# Fitting an Antibody Fv to a MoaD Family Protein

Our target is a MoaD family protein from Planctomycetales.

Target sequence: MKTRLLIPAVLRKYSNDELEISFDGDTVGELLRQLKQVNPAVYGCICDETGRMRKHINLFLDNKILRRDDFDRKLEPGVVVSVFQAVSGG

Starting antibody Fv, heavy chain (HC) and light chain (LC), each numbered sequentially: VH: EVKLEESGGGLVQAGGSMKLSCVASGFTFSRFSMNWVRQSPEKGLEWVAEIKSKTLSYATHYAESVKGRFSISRDDSRSTVYLQMNNLRAEDTGIYYCTRWQFLNNQITTYWGQGTSVTVSS VL: DIVLTQSPASLAVSPGQRATISCRPSESISENGIDWMNWFQQKPGQPPKLLIYAASILASGVPARFTGSGSGTDFSLNIHPMEEDDIAMYFCQQMEGDKQTFGGGTKLEIK

Predicted starting complex, target first:
């Protein structure tokens, strides 16, 4: 079962109105690498040009916050990865 | 509509045991970590235990105050989470809530049951 | 474990005035620039209700008179203008890592 990446509505314009993208891969880092190839615009919203996660972006694995250091974390089949982007305002 | 319904509380003597249940509906239960949170007038809200989803290998975590005495478990086929409480103490008295939260589309929503009352008499 | 020191324990505020509740974690709760401090309201006989998450984001359906602010080890919940419907217990909560902790609570009353 593929890993699914859920895109918040505020980023819809970068994903051609798709709010879910499916990937094959065993880690968060592999997911992000594939995302960079498949949709560089969405990837650029999440990561900077050095491959580090941008400030005020968090990822969730199902309903648990992924710590930014945890890119080597193994993704079990069927897990949902969600993007949280803090709304600007402070 | 998400619903969580706790049961199994009541009066129990110190040193005794009790098992709480929480039946869930309105969501894909197996995909969510589930929590127990208790409340007393003296201590307020206190997180008790978590059992993670199937996709997070059913990992369990406990508050230090209950570790070794309480055991959280789940039966995904019955959409039910359990809390086995052993060697109960007066300080375990309180209302026990089954809770879960959800992150979706930049929003957090929390879901709580109505709670089940546990009284530990000395 | 992270300890949340919430103050005051009790607060009385006149309708229309400002209520301010403080929460200080024992260490930073930031994850990648987001402070995962949440605020809950609890009315008698009800389970807690989420008001604010990630320090300052208003939960769905919560009136704009509730605001959250702060960073690092100092956070606050503000209610302005205070309304009678706001009489409740208030709790801060952190959710960074595998364990959750709550503040000791603040009882908010009409003055």
């Amino acid at each position: 079962m593929k890993t699914r990446l859920l895109i918040p509505a505020v980023l819809r314009k970068y994903s051609n109105d798709e709010l879910e993208i499916s990937f094959d891969g065993d880690t968060v880092g592999e997911l992000l690498r594939q995302l960079k190839q498949v949709n560089p615009a969405v990837y650029g919203c999440i990561c900077d040009e050095t491959g580090r996660m941008r400030k005020h972006i968090n990822l969730f694995l199902d309903n648990k916050i992924l710590r930014r250091d945890d890119f080597d974390r193994k993704l079990e089949p069927g897990v949902v990865v969600s993007v949280f982007q803090a709304v600007s305002g402070g | 509509e998400v619903k969580l319904e706790e049961s199994g509380g009541g009066l129990v003597q110190a040193g005794g045991s009790m098992k709480l249940s929480c039946v869930a509906s309105g969501f894909t239960f197996s995909r969510f970590s589930m929590n127990w949170v208790r409340q007393s007038p003296e201590k307020g809200l206190e997180w008790v235990a978590e059992i993670k989803s199937k996709t997070l290998s059913y990992a369990t975590h406990y508050a230090e105050s209950v570790k070794g005495r309480f055991s959280i478990s789940r039966d995904d086929s019955r959409s039910t989470v359990y809390l086995q409480m052993n060697n109960l103490r007066a300080e375990d008295t309180g209302i026990y809530y089954c809770t879960r939260w959800q992150f979706l589309n930049n929003q957090i929503t929390t879901y709580w049951g109505q709670g089940t009352s546990v009284t530990v008499s000395s | 474990d992270i300890v949340l020191t919430q103050s005051p324990a009790s607060l009385a505020v006149s309708p229309g005035q400002r209520a301010t509740i403080s929460c200080r974690p024992s260490e930073s709760i930031s994850e990648n620039g987001i402070d995962w401090m949440n605020w809950f309201q609890q009315k008698p006989g009800q389970p807690p209700k989420l008001l604010i998450y990630a320090a300052s984001i208003l939960a769905s359906g919560v009136p704009a008179r509730f605001t959250g602010s702060g960073s690092g080890t100092d956070f606050s919940l503000n209610i302005h203008p205070m309304e009678e419907d706001d009489i409740a217990m208030y709790f801060c909560q952190q959710m960074e890592g595998d364990k959750q902790t709550f503040g000791g609570g603040t009882k908010l009353e009409i003055k």

Everything here, structures and binding outcomes alike, is computed from predicted interfaces; nothing has been measured.

## LC A54V

The first candidate carries the substitution A54V in CDR-L2 of the light chain. In the starting design, LC Ala54 is a small side chain that only just reaches Phe84, on a strand of the target.

The candidate is predicted to bind far worse, so the starting design remains the running best. The model gives no reliable placement for Val54, so there are no new contacts to read. Valine is bulkier than alanine, and crowding is a possible reason, but the contacts cannot confirm it.

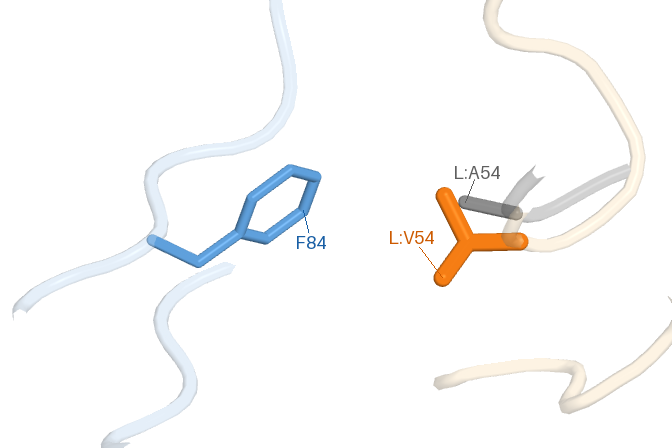
LC A54V near target Phe84, with the old side chain in gray, the new one in orange and the target in blue. Dashes in these pictures mark polar contacts in a single prediction; some don't hold up in repeat predictions, and the text doesn't count them.

## HC F103V

Now to CDR-H3, and the substitution F103V. HC Phe103 is a large aromatic residue lying against target residues Phe60, Ser82, Val83 and Phe84.

This candidate is predicted to bind better, and it becomes the running best. Val103 keeps only the contact with Phe60. Elsewhere, HC Ser33 gains a hydrogen bond to Asn63 and LC Glu31 now touches Ile65, while HC Glu50 loses its salt bridge with Lys64. HC Asn106 trades Phe84 for Gln85, and HC Phe32 leaves Asn63. The contact list is shorter at the substituted position, so it doesn't explain the gain. It does suggest that a smaller nonpolar side chain is enough against Phe60.

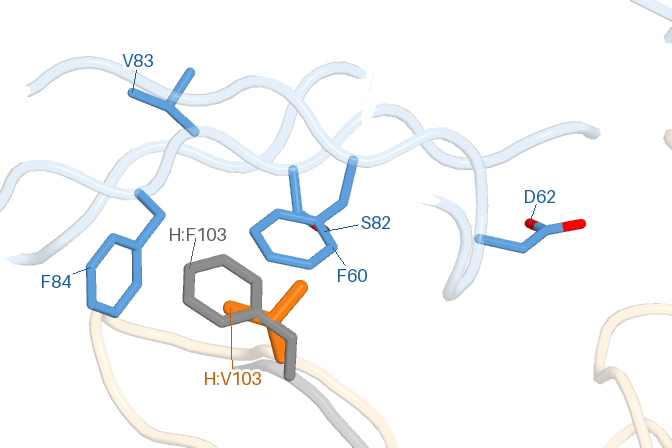
HC F103V, shown with target residues Phe60, Asp62, Ser82, Val83 and Phe84.

## HC L56N

On to CDR-H2, with L56N. In the running best, HC Leu56 rests against Leu61 of the target, one nonpolar side chain on another.

The substitution is predicted to destabilize the complex by a large margin, and the running best stands. Asn56 has no dependable modelled position, so its contacts can't be listed. The likely reason is polarity: asparagine is a poor partner for a leucine.

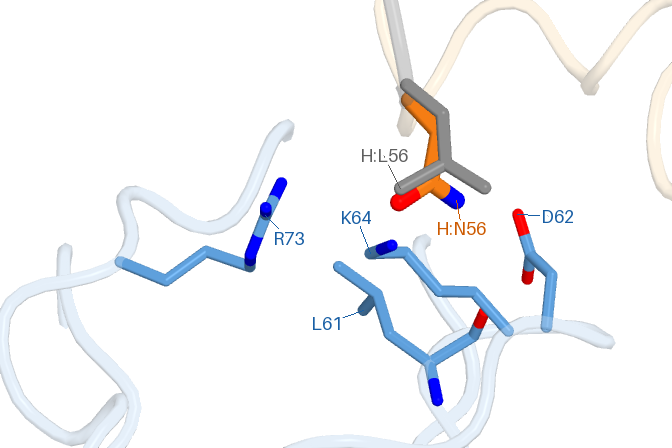
HC L56N, shown with target residues Leu61, Asp62, Lys64 and Arg73.

## LC I34L

Here the substitution is I34L, in CDR-L1. LC Ile34 touches four target residues: His56, Asn58, Phe84 and Ala86.

The exchange is predicted to be harmless, with binding about level, and the running best is unchanged. Leu34 keeps only Ala86. Its neighbor LC Asn32 picks up hydrogen bonds to Asn58 and to the backbone of Leu66, and touches Arg67. Against that, hydrogen bonds from HC Ser33 to Asn63, from HC Thr55 to Asp62 and from the backbone of LC Glu31 to Asn58 all disappear. Leucine and isoleucine are equally nonpolar and similar in size, which probably accounts for the small effect.

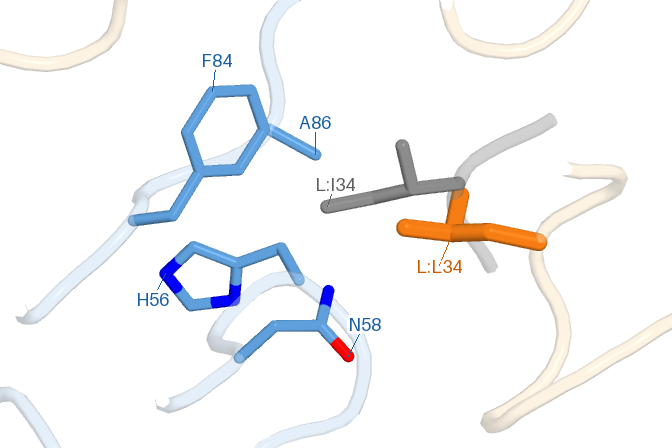
LC I34L, shown with target residues His56, Asn58, Phe84 and Ala86.

## HC W101L

Back in CDR-H3, the substitution is W101L. HC Trp101 sits against Phe60 and the loop residue Asn63.

The smaller residue is predicted to be helpful, and this candidate becomes the running best, carrying V103 and L101 together. Leu101 gives up Phe60 but stays against Asn63, and its backbone hydrogen-bonds to that residue. Around it, HC Phe32 touches Asn63, the backbone of HC Ser33 also hydrogen-bonds to Asn63, and the Ser33 side chain meets Lys64. One salt bridge, from LC Asp98 to Lys64, is lost. A plausible reading is that leucine's smaller bulk lets the neighboring CDR-H1 residues closer to Asn63.

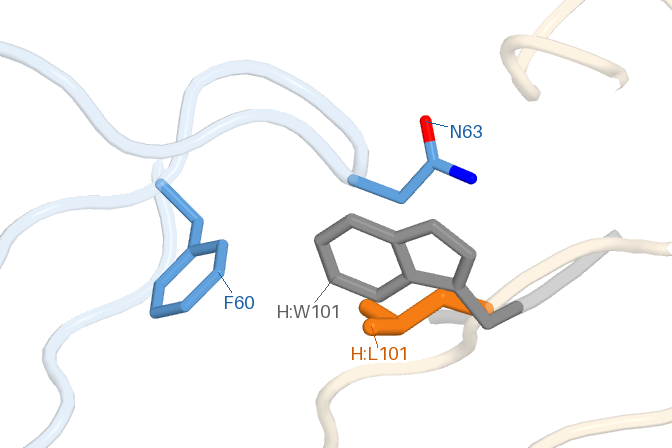
HC W101L, shown with target residues Phe60 and Asn63.

## HC K52R

The next candidate has K52R in CDR-H2. HC Lys52 lies at the edge of the interface, with only a marginal contact to Lys64 of the target.

Predicted binding is about the same, so the running best holds. Arg52 makes a fuller contact with Lys64, but it also brings its positive charge near both Lys64 and Arg73. Extra contact and like-charge repulsion may roughly cancel.

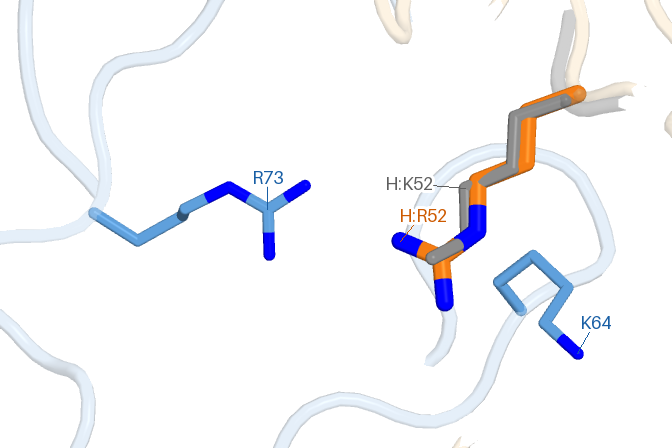
HC K52R, shown with target residues Lys64 and Arg73.

## HC V103L

We return to position 103, this time with V103L. HC Val103 touches Phe60 and nothing else on the target.

The model sees no real difference, and Val103 stays in the running best. Leu103 reaches Phe84 as well as Phe60, and HC Ile108 gains a contact with Phe60. Those additions bring no predicted benefit. Valine and leucine are both modest nonpolar side chains, and either seems to serve here.

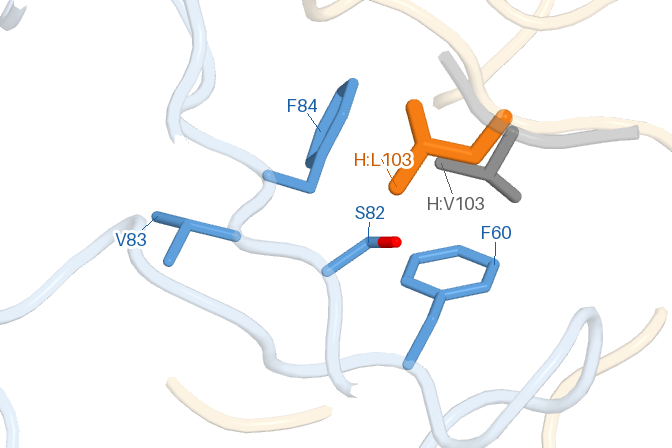
HC V103L, shown with target residues Phe60, Ser82, Val83 and Phe84.

## HC R31W

In CDR-H1, the substitution is R31W. HC Arg31 forms a salt bridge with Asp62 and touches Val80, though its charge also sits near the like-charged Arg4.

The candidate is predicted to be far worse, and the running best keeps its arginine. Trp31 touches Arg4 and Val80 but has no charge to offer Asp62. HC Ser33 shifts its backbone hydrogen bond from Asn63 to Asp62, adds a side-chain hydrogen bond there, and leaves Lys64. HC Glu50 gains a hydrogen bond to Asn63, while HC Phe32 loses its contact with that residue. Loss of the salt bridge is the likeliest cause.

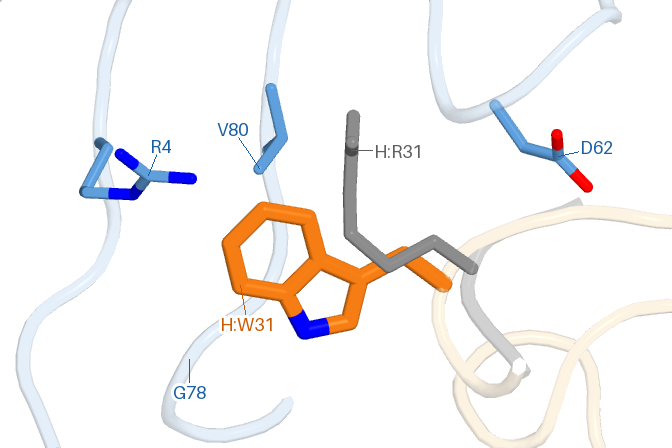
HC R31W, shown with target residues Arg4, Asp62, Gly78 and Val80.

## HC L56F

Position 56 in CDR-H2 comes up again, now as L56F. In the running best, HC Leu56 lies against Leu61 and Lys64.

This substitution is predicted to stabilize the complex, and the candidate becomes the running best, with F56, L101 and V103 together. Phe56 holds both earlier contacts and adds Arg73, while HC Asn106 gains a contact with Phe84. The probable reason is size: a larger nonpolar side chain covers more of this patch.

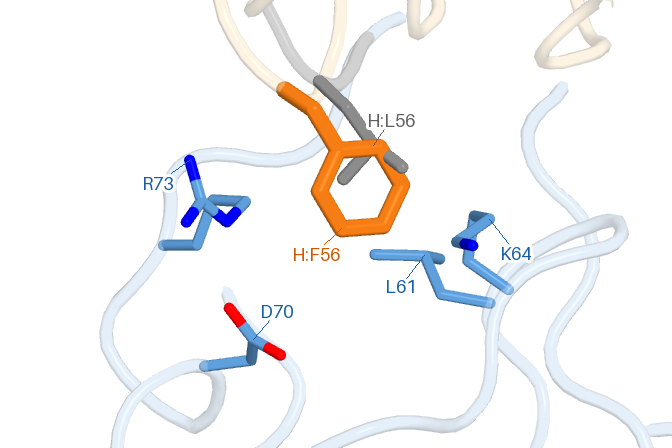
HC L56F, shown with target residues Leu61, Lys64, Asp70 and Arg73.

## HC N105D

In CDR-H3, consider N105D. The side chain of HC Asn105 hydrogen-bonds to the backbone of Ala9, in a target loop.

The change is predicted to be neutral, and the running best is retained. Asp105 keeps that hydrogen bond and adds a salt bridge with Arg12. LC Ala54 also gains a contact with Phe84, and HC Arg31 no longer sits close to Arg4. On paper this looks like an improvement, so the contacts don't explain the flat result.

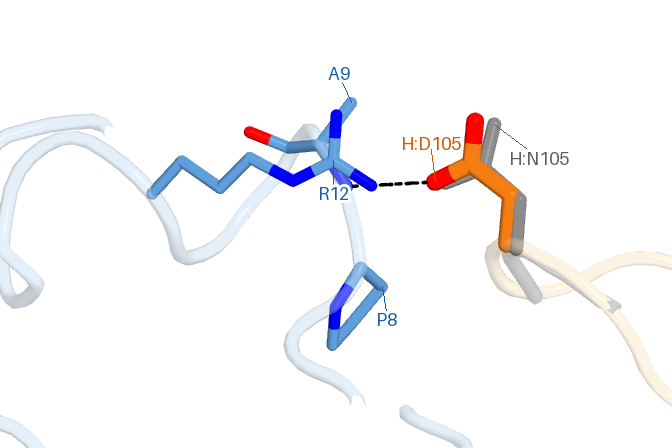
HC N105D, shown with target residues Pro8, Ala9 and Arg12.

## LC I34V

The light chain again, with I34V in CDR-L1. LC Ile34 is still in touch with His56, Asn58, Phe84 and Ala86.

Predicted binding barely moves, and the running best stays put. Val34 keeps His56 and Ala86 but drops the other two, and HC Ile108 loses Phe84. Since leucine was also tolerated here, the position seems to accept nonpolar side chains of slightly different size and shape.

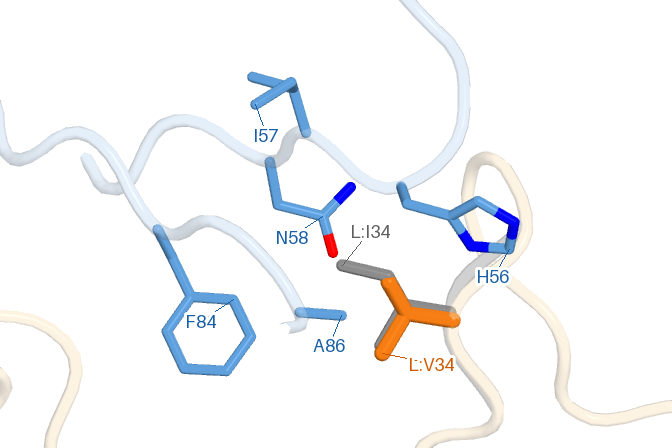
LC I34V, shown with target residues His56, Ile57, Asn58, Phe84 and Ala86.

## HC S33G

This candidate has S33G in CDR-H1. The backbone of HC Ser33 hydrogen-bonds to Asn63, and its side chain touches Lys64.

Removing the side chain is predicted to be strongly harmful, and the running best keeps Ser33. Gly33 retains the backbone hydrogen bond but loses Lys64. HC Asn106 and HC Ile108 both lose Phe84, while LC Trp36 gains a contact with Asn58. The missing side chain at Lys64 is a likely part of the cause.

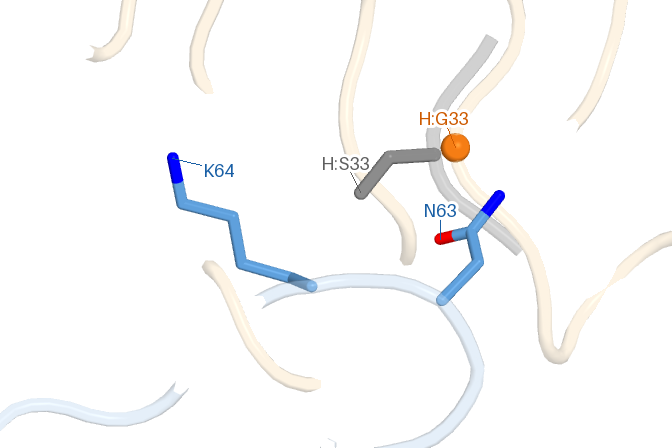
HC S33G, shown with target residues Asn63 and Lys64.

## HC Q107W

In CDR-H3, the substitution is Q107W. HC Gln107 makes only a glancing contact with Phe84.

The model calls it harmless, with no meaningful change, and the running best remains. Even as a large aromatic residue, Trp107 finds no lasting contact with the target. LC Ala54 gains Phe84, while HC Asn106 loses Pro8 and LC Met95 loses Ile65. The side chain probably matters little because it hardly meets the target.

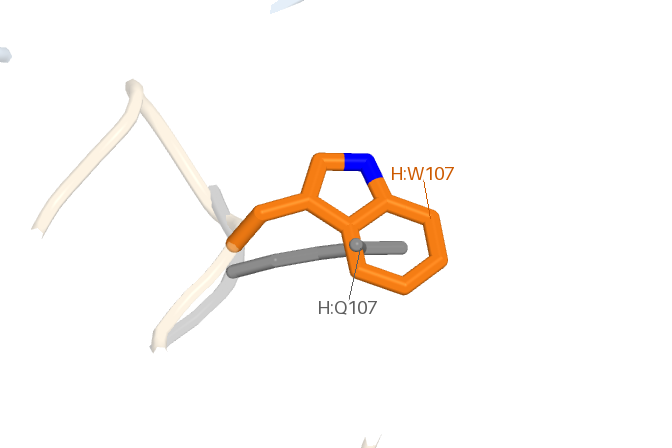
HC Q107W, with no target residue close enough to be drawn.

## LC G33S

Next is G33S in CDR-L1. LC Gly33 has no side chain to offer, but its backbone hydrogen-bonds to His56 of the target.

Predicted binding is essentially unchanged, and so is the running best. Ser33 keeps the backbone hydrogen bond and also touches His56. LC Ile34 gains Ile57, and LC Met95 loses Ile65. Serine is small, which may be why it fits without disturbing the hydrogen bond.

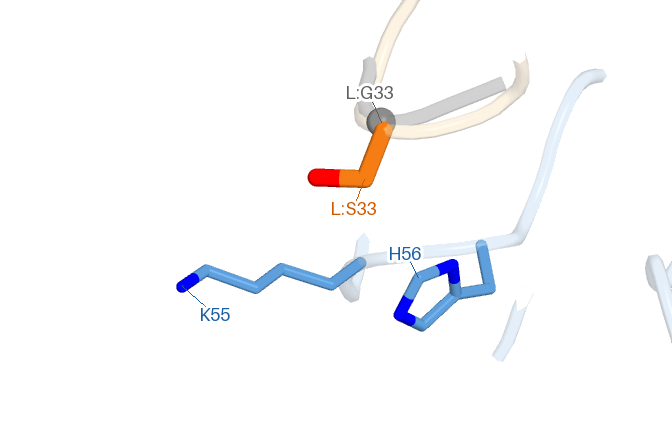
LC G33S, shown with target residues Lys55 and His56.

## LC N32D

One residue earlier in CDR-L1, the substitution is N32D. The side chain of LC Asn32 hydrogen-bonds to the backbone of Arg54 and Ile57, and its own backbone pairs with that of His56.

The candidate is predicted to bind about as well as the running best, which is kept. Yet Asp32 has no steady contact with the target. The backbone hydrogen bonds from LC Glu31 to Asn58 and from LC Gly33 to His56 vanish too, and HC Arg31 moves away from Arg4. So many losses would suggest a weaker complex, and the contacts don't explain why none is predicted.

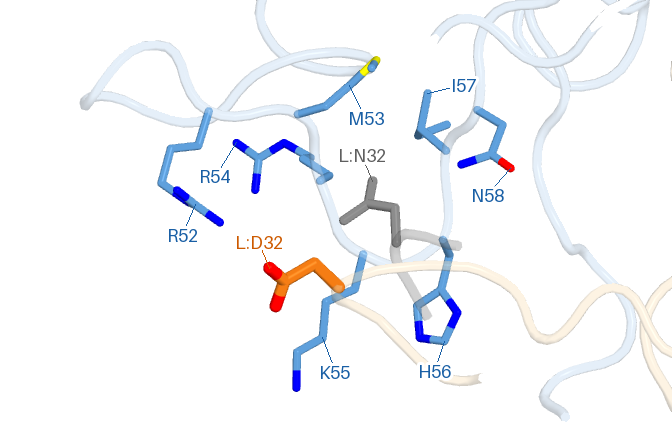
LC N32D, shown with target residues Arg52, Met53, Arg54, Lys55, His56, Ile57 and Asn58.

## HC S33L

Position 33 of CDR-H1 returns with S33L. HC Ser33 still offers its backbone to Asn63 and its side chain to Lys64.

The substitution is predicted to be harmless, and the running best is not replaced. Leu33 keeps the backbone hydrogen bond and touches both Asn63 and Lys64. HC Lys52 meets Lys64, and HC Thr55 touches Arg73 and hydrogen-bonds to the backbone of Glu76, but HC Glu50 loses its salt bridge with Lys64. Retaining a side chain against Lys64 may be what separates leucine from glycine here.

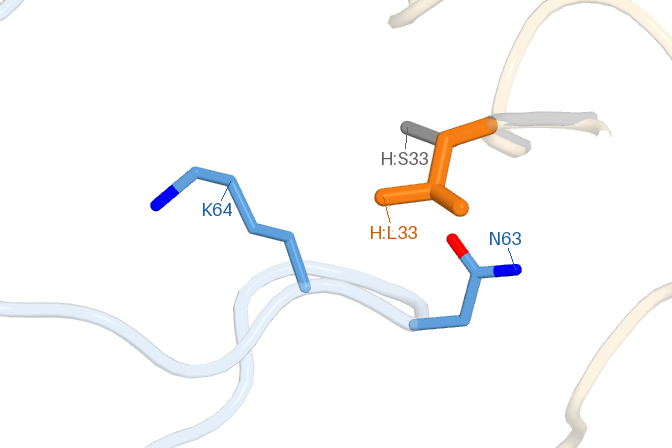
HC S33L, shown with target residues Asn63 and Lys64.

## The overall best design

The best design carries three heavy-chain substitutions, L56F/W101L/F103V, and is predicted to bind far better than the starting one.

Best design, HC and LC: VH: EVKLEESGGGLVQAGGSMKLSCVASGFTFSRFSMNWVRQSPEKGLEWVAEIKSKTFSYATHYAESVKGRFSISRDDSRSTVYLQMNNLRAEDTGIYYCTRLQVLNNQITTYWGQGTSVTVSS VL: DIVLTQSPASLAVSPGQRATISCRPSESISENGIDWMNWFQQKPGQPPKLLIYAASILASGVPARFTGSGSGTDFSLNIHPMEEDDIAMYFCQQMEGDKQTFGGGTKLEIK

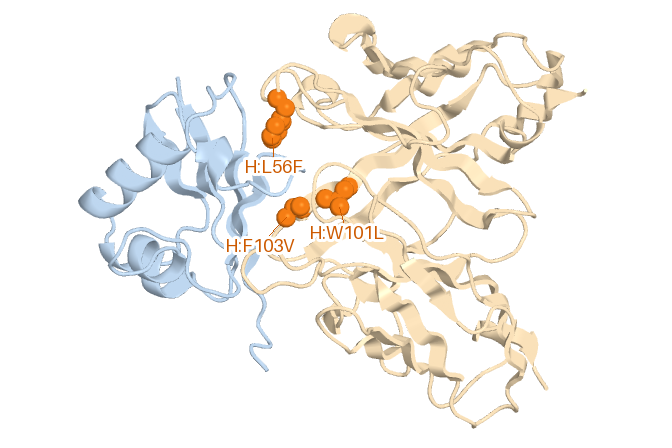
The whole final complex, with the target in pale blue, the binder in pale orange and the side chains that differ from the start as orange spheres.

## What this target wants from a binder

The predictions favor a heavy chain that settles over target residues 60 to 64. At HC 56, they favor a large nonpolar side chain against Leu61, Lys64 and Arg73: phenylalanine ranks above leucine, and asparagine is to be avoided. In CDR-H3, they favor modest nonpolar residues over big aromatics, with leucine at HC 101, beside Asn63, and valine or leucine at HC 103, against Phe60.

CDR-H1 calls for charge and contact. HC 31 is best left as arginine, paired with Asp62; tryptophan is the only replacement tried, and it fares badly. HC 33 needs a side chain that meets Lys64, whether serine or leucine, but not glycine.

In the light chain, LC 34 accepts isoleucine, leucine or valine near His56 and Ala86. LC 32 and 33 tolerate the single changes tried, although the result at 32 is hard to square with its lost contacts. LC 54 is best kept as alanine, since valine is predicted to be far worse there, for reasons the model leaves unclear.

Finally, added contacts are no guarantee. An extra salt bridge at HC 105 and a wider reach at HC 103 both leave predicted binding where it was.